Side-chain replacements in a minibinder against a DUF1493 family protein

The target was a DUF1493 family protein from Bacteroidota: MEDLKFEMLISFIRGEIGEFHLEIKKDTLIEDELGVTGDDGIELICNYSKQFNVDITDFKFDKYFYPEPGIFNALKKTISPIRINDLYNGMINGKLL

The starting binder was: SIMDFLGPDYQKRMSKYLKRMLAKILRLIKAYYESGRLSRKNYISLVKYFIRRYEAMGLTKEEIEKVIEKVLKEN

In silico complex, binder last:
């Protein structure tokens, strides 16, 4: 059974990052698997909020996106992963945390 | 650094590119703050985030401050 909201999210993600072939699932990592970082990350989150009317007023961007260019393994461990499912839940709840 | 080795023309072109990118990002987060889609606390945190990021990429603090001033004066 097709989840219309999930399909809308995936279509949005593909349009934002220009990826039409990679499999995107709820457990897909936005940074590690889709390559969305810093500049691309804030653009994605802002456009997502506008497209789906999701409240991001309390979203702590620097918890999920590495601020410095170049990813070192030790520094990578200090950020929390963000997944497609987190954005999907944000659409369901009307708010991204 | 490789930027120093490539000479002043490369450094000037890279700095100009980074300033344009930073301005684009600052305009985005300013627009979201002014429309009520970001709290004041998170807007300030985002500005600080991108200051740190662009300083690490090679802009001086003075260059970053000028970009911020320019964006804040725009309507």

All structures and binding outcomes here were computed rather than measured.

Round 1 made the replacements I25R, R37Y and Y49L in the binder, and predicted binding weakened greatly relative to the start. I25 had rested against target D39, I42 and E43, R37 had hydrogen-bonded to target S49 and T57, and Y49 had lain across target F61, D62 and F65 to P67. The variant could not be placed reliably, so its contacts were unknown, and the start remained the best design so far.

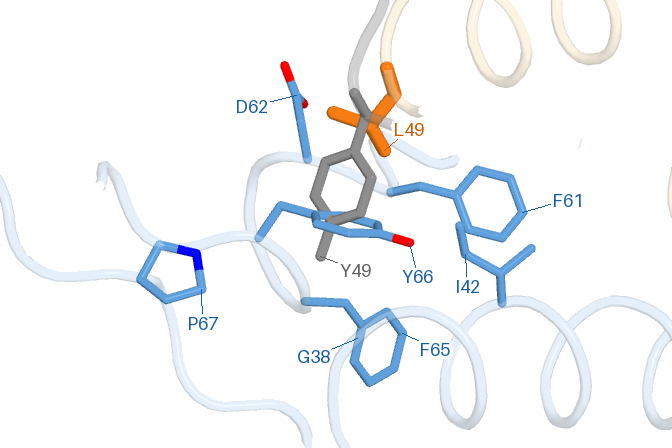
Y49L is shown near target F61, D62 and F65 to P67, with the old side chain gray, the new one orange and target residues blue. The close-ups each come from a single predicted structure, whose polar contacts are dashed; a bond that most other predictions lack is treated as absent in the text.

Carrying R13V and L72K in round 2, the binder was greatly improved in modelled binding. Position 13 in its first helix and position 72 in its third made no lasting contact with the target before or after, so the contacts did not explain the gain. Both replacements were carried forward.

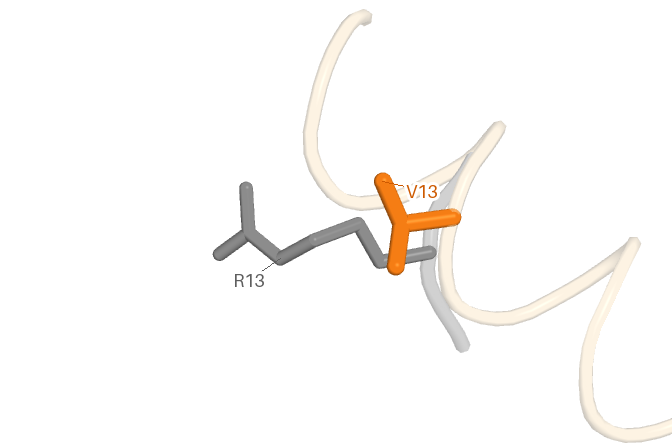
R13V is shown with no target residue close enough to draw.

In round 3, predicted binding strength for the N42V and R53V variant seemed far lower than for the best design so far. In the binder's second helix, N42 had hydrogen-bonded to the backbone of target T57 and F59, while R53 had formed a salt bridge with target D39 and bonded to the backbone of P67. Valine's side chain can do neither job, a possible reason why no dependable pose emerged. The pair was dropped.

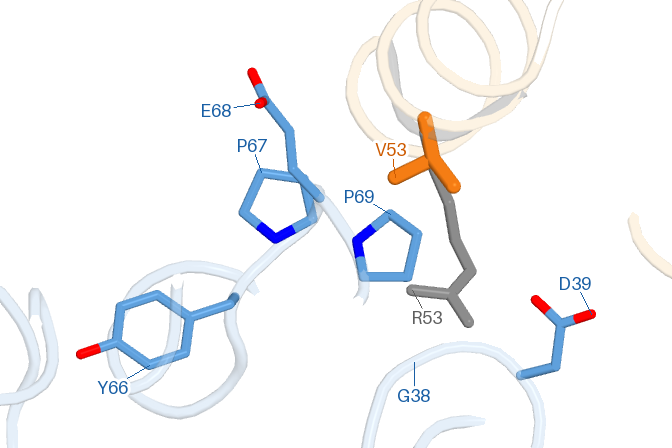
R53V is overlaid on the earlier pose near target G38, D39 and Y66 to P69.

With N42E and R52I in round 4, the binder was expected to hold the target far less avidly, and neither was kept. Glutamate lacks the amide with which N42 could donate hydrogen bonds to the target backbone, and isoleucine could not reproduce the salt bridge from binder R52 to target E68. Either loss might have mattered, but the variant's placement was uncertain.

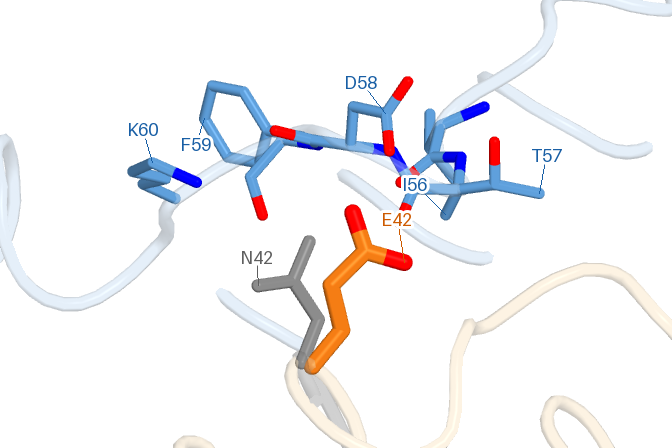
N42E is overlaid on the earlier pose beside target I56 to K60.

With L38F and Y54I in place for round 5, the binder plausibly bound far worse, going by the prediction. Its loop residue L38 had leaned on target I56, and Y54 had hydrogen-bonded to target D39. Phenylalanine may have crowded the loop, and isoleucine had no hydroxyl to offer, though there was no trustworthy pose to check. Both were discarded.

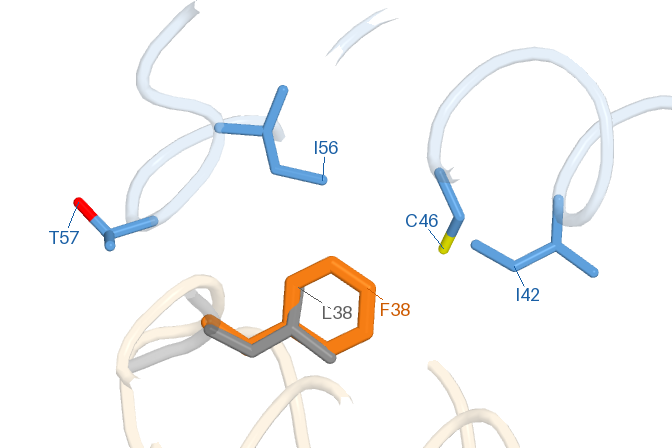
L38F is overlaid on the earlier pose among target I42, C46, I56 and T57.

Round 6 combined K24H, N42L and F50T, and computed binding weakened sharply. H24 lost a marginal contact with target E43, and L42 traded backbone hydrogen bonds for packing against target I56. T50 only grazed target I42, where phenylalanine had covered G38, D39 and I42. Binder Y32 and R37 also lost bonds to the target backbone. No single replacement could be blamed, and none was kept.

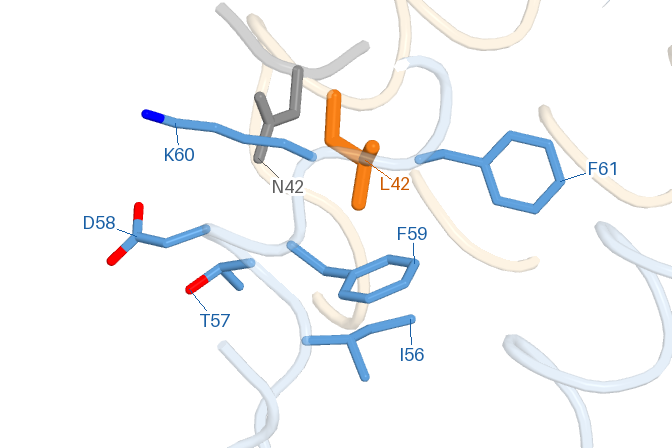
N42L is shown beside target I56 to F61.

Carrying S45H and R53F in round 7, the binder was severely impaired in predicted binding, and the pair was set aside. Binder S45 had only brushed target D62, whereas R53 had paired with target D39. Removing that positive charge was a reasonable suspect, as in round 3, but the bulkier histidine could also have contributed, and no reliable complex was obtained.

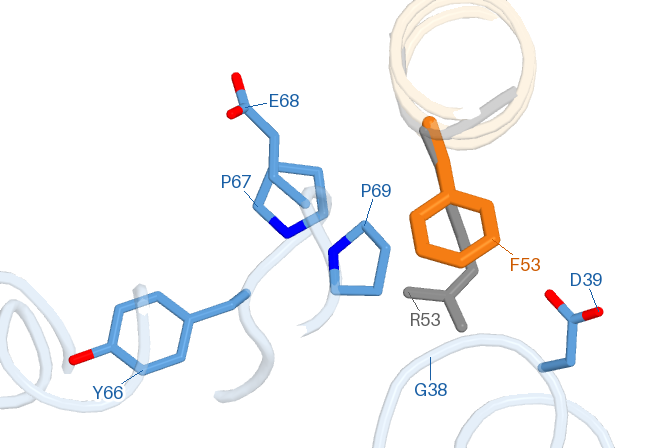
R53F is overlaid on the earlier pose near target G38, D39 and Y66 to P69.

In round 8, modelled binding strength for the Y32F and Y49G variant seemed far lower than for the best design so far. Binder F32 touched target C46 and I56 but had no hydroxyl to bond to the C46 backbone. Glycine gave up all of Y49's contacts with target F61, D62 and F65 to P67, while binder R37 and S39 lost their backbone pairing with target T57. Those losses apparently cost too much in this background, so the round 2 design stayed.

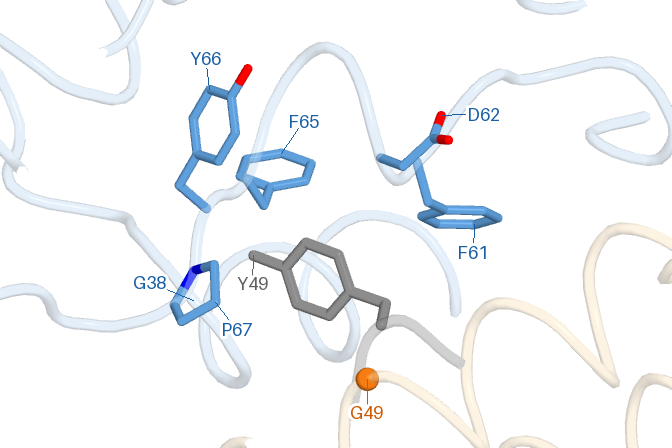
Y49G is shown against target F61, D62 and F65 to P67.

With Y32F and F50A in round 9, the binder was predicted to bind more avidly, and this became the best design so far. F32 lay against target C46 and K50, while A50 gave up the phenylalanine's contacts with target G38, D39 and I42. The binder's loop again lost its backbone pairing with target T57, but R37 gained contacts with target S49 and K50, and L38 reached target F61. The smaller residue at 50 may have let the interface settle differently, although it was not tested alone.

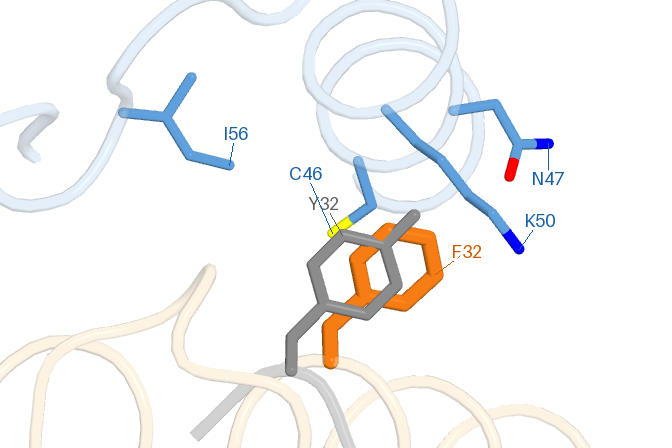
Y32F is shown near target C46, N47, K50 and I56.

With D9E, F32Y and Y49G in place for round 10, the binder plausibly bound better still in the prediction, and all three were carried forward. Position 9 stayed off the interface. The restored Y32 kept its packing and hydrogen-bonded to target N47. Y49, which by then lay against target G38, D39, I42, Y66 and P67, gave way to a glycine that scarcely reached Y66.

Y49G had thus appeared in both a loss and a gain. Having tyrosine at 32 and alanine at 50 this time may have made the difference, a reminder that a replacement has to be judged in its background.

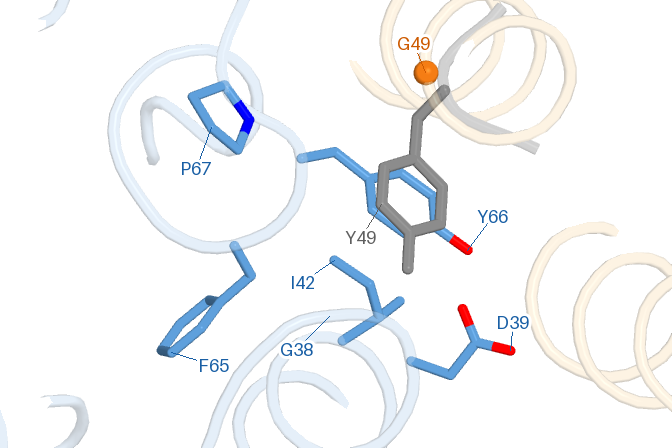
Y49G is shown near target G38, D39, I42 and F65 to P67.

Round 11 introduced L28N and L38M, and predicted binding fell far below that of the round 10 design, which was retained. Binder L28 had covered target E43 and C46, and L38 had nestled among target C46, I56 and F61. Polar asparagine and flexible methionine may have suited this largely nonpolar surface poorly, but the new contacts could not be established.

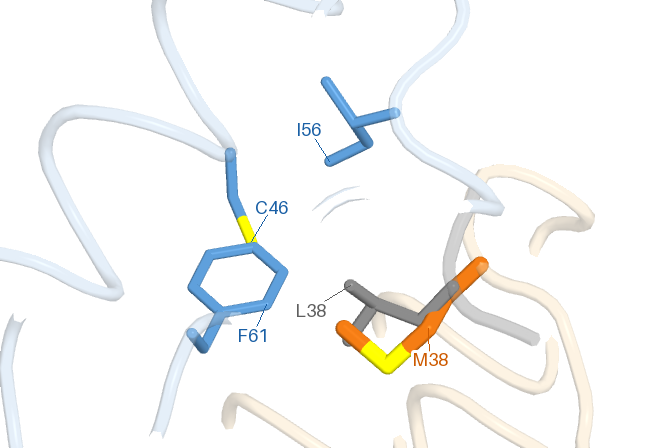
L38M is shown among target C46, I56 and F61.

Carrying Y32F and R52A in round 12, the binder was impaired in computed binding, and neither was adopted. F32 kept its packing but lost the hydrogen bond to target N47. A52 still touched target P69 but could not replace arginine's bonds to the backbone of target Y66 and P67. Since Y32F had also been part of a gain, the hydroxyl could not be called essential.

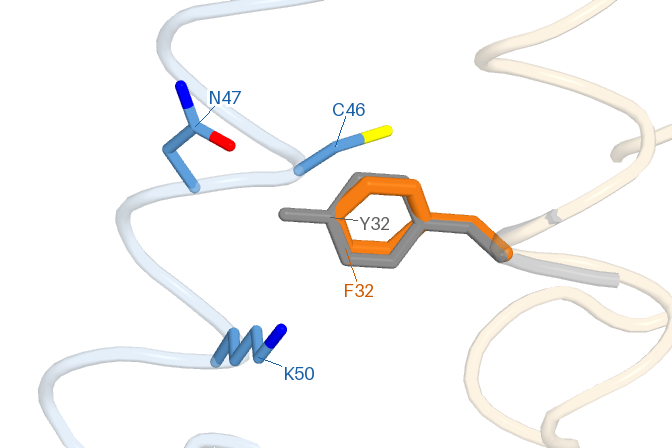
Y32F is shown beside target C46, N47 and K50.

In round 13, expected binding strength for the R37P, S39Q and L46Q variant was far lower than for the best design so far, which stood. Binder R37 had hydrogen-bonded to target S49 and N53, S39 had touched target T57, and L46 had sat against target I42, F61 and Y66. Proline may have distorted the loop, and glutamine at 46 was probably too polar for its neighbors. No clear binding arrangement emerged.

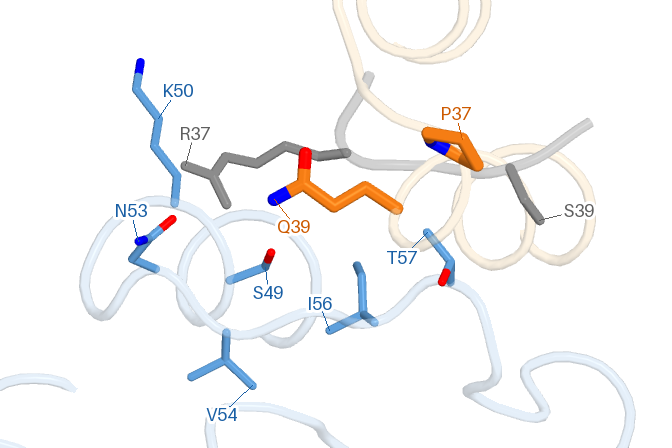
R37P and S39Q are overlaid on the earlier pose near target S49, K50, N53 and T57.

With N42Q and L46Y in round 14, the binder was modelled as binding far less avidly, and both were dropped. Glutamine kept the amide of N42 but may have been too long to bond to the backbone of target T57. Tyrosine may likewise have been too large for the hydrophobic site of L46. Without a credible pose, both ideas remained inferences.

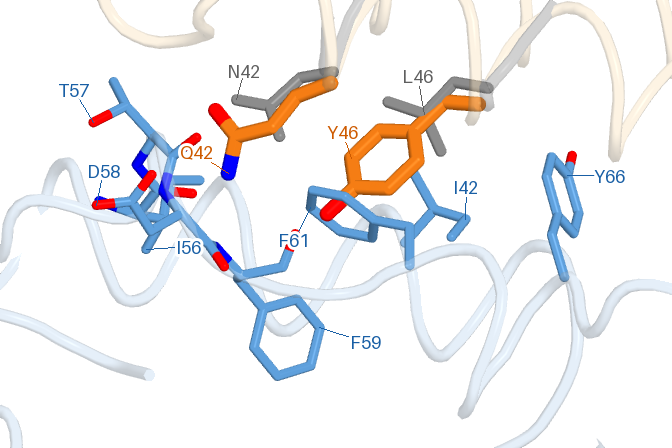
L46Y and N42Q are overlaid on the earlier pose near target I42, T57, F59, F61 and Y66.

With Y54R and K66A in place for round 15, the binder plausibly bound worse, as computed, and the pair was not kept. R54 formed a salt bridge with target D39 in place of tyrosine's hydrogen bond and packing, while binder position 66 stayed clear of the target. Binder L46 and A50 lost touch with target Y66, suggesting that the new charge pair did not make up for a looser fit.

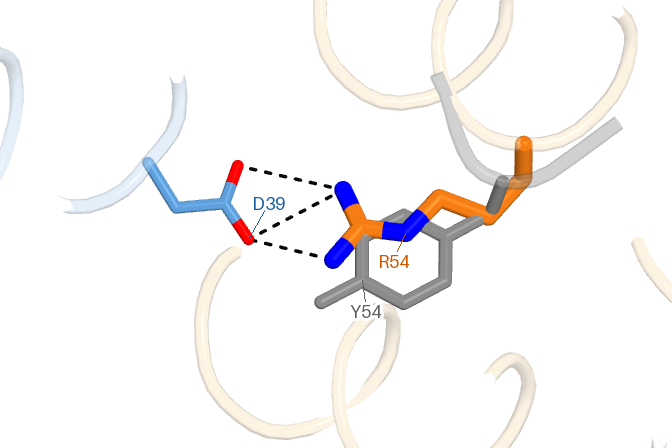
Y54R is shown beside target D39.

Round 16 brought I25L and K48E, and predicted binding weakened relative to the best design so far. L25 kept isoleucine's contacts with target D39 and I42 and added Y66, but binder A50 lost target Y66 and R52 lost its bond to target P67. Binder position 48 made no persistent contact either way, though a negative charge may have been unwelcome near this acidic target. Neither was retained.

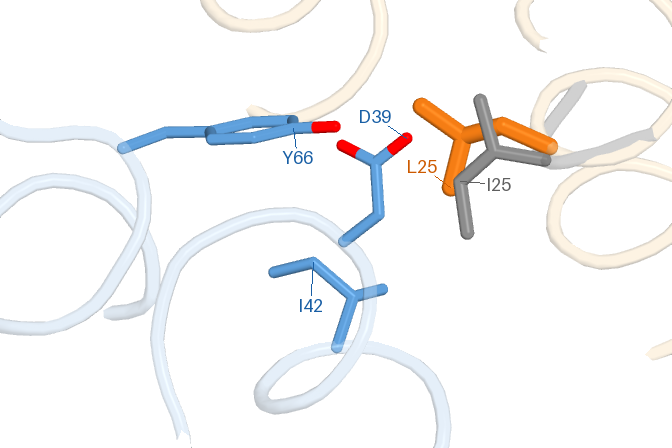
I25L is shown among target D39, I42 and Y66.

Carrying L38I and R52K in round 17, the binder was greatly impaired in modelled binding, and both were discarded. I38 held on to target I56 but lost C46 and F61. K52 made a salt bridge with target E68 in place of arginine's bonds to the Y66 and P67 backbone. Both replacements preserved chemical class, so shape and hydrogen-bond geometry probably mattered.

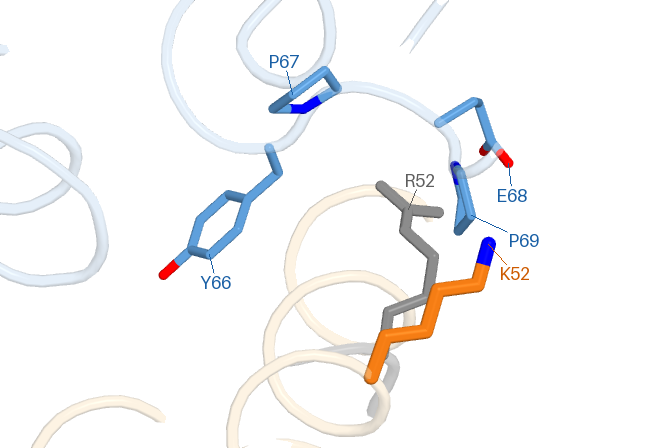
R52K is shown beside target Y66 to P69.

In round 18, predicted binding strength for the S39N and L46Y variant seemed far lower than for the best design so far. N39 only skimmed target T57, and Y46 kept target I42 and F61 but lost Y66. Binder R37 and L38 also lost contacts with target S49, K50 and F61. This was consistent with tyrosine being too bulky at 46, though it was never tried alone, and the pair was dropped.

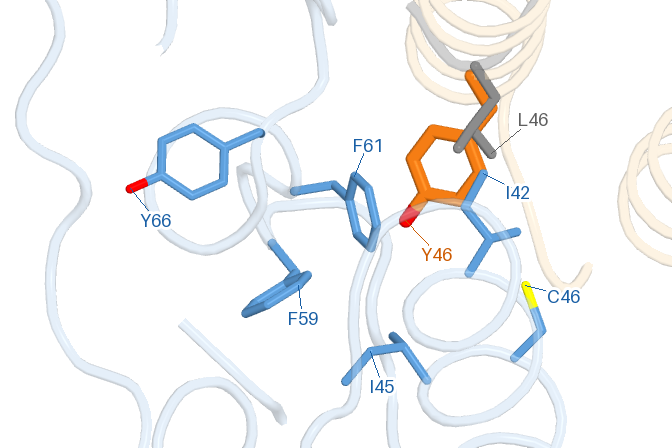
L46Y is shown among target I42, I45, C46, F59, F61 and Y66.

The best design overall came from round 10. It differed from the start by D9E, R13V, Y49G, F50A and L72K, had a confidently modelled interface and was predicted to bind far better: SIMDFLGPEYQKVMSKYLKRMLAKILRLIKAYYESGRLSRKNYISLVKGAIRRYEAMGLTKEEIEKVIEKVKKEN

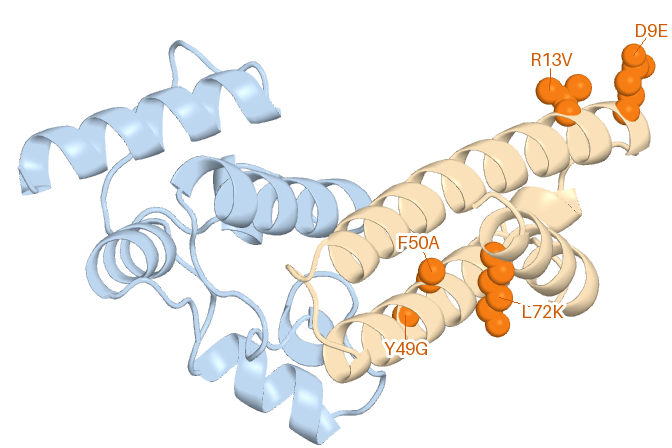
The whole final complex is shown with the target pale blue, the binder pale orange and side chains that differ from the start as orange spheres.

For this target, the predictions favored aliphatic binder residues I25, L28, L38 and L46 over the surface around target I42, C46, I56 and F61. Around them, they favored Y32 bonding to target N47, R37 to target S49 and N53, a short amide at 42 for the target T57 backbone, arginine at 52 for the target Y66 and P67 backbone, and R53 with Y54 at target D39. Small residues at binder 49 and 50 did well together alongside Y32, and binder V13 with K72 helped for reasons the contacts did not reveal.

The predictions disfavored variants that put polar, bulkier or differently branched side chains at the aliphatic positions, or that replaced binder R37, N42, R52, R53 or Y54, even with close relatives at 42 and 52. Because every round changed several residues, these preferences were better supported as combinations than as rules for single positions.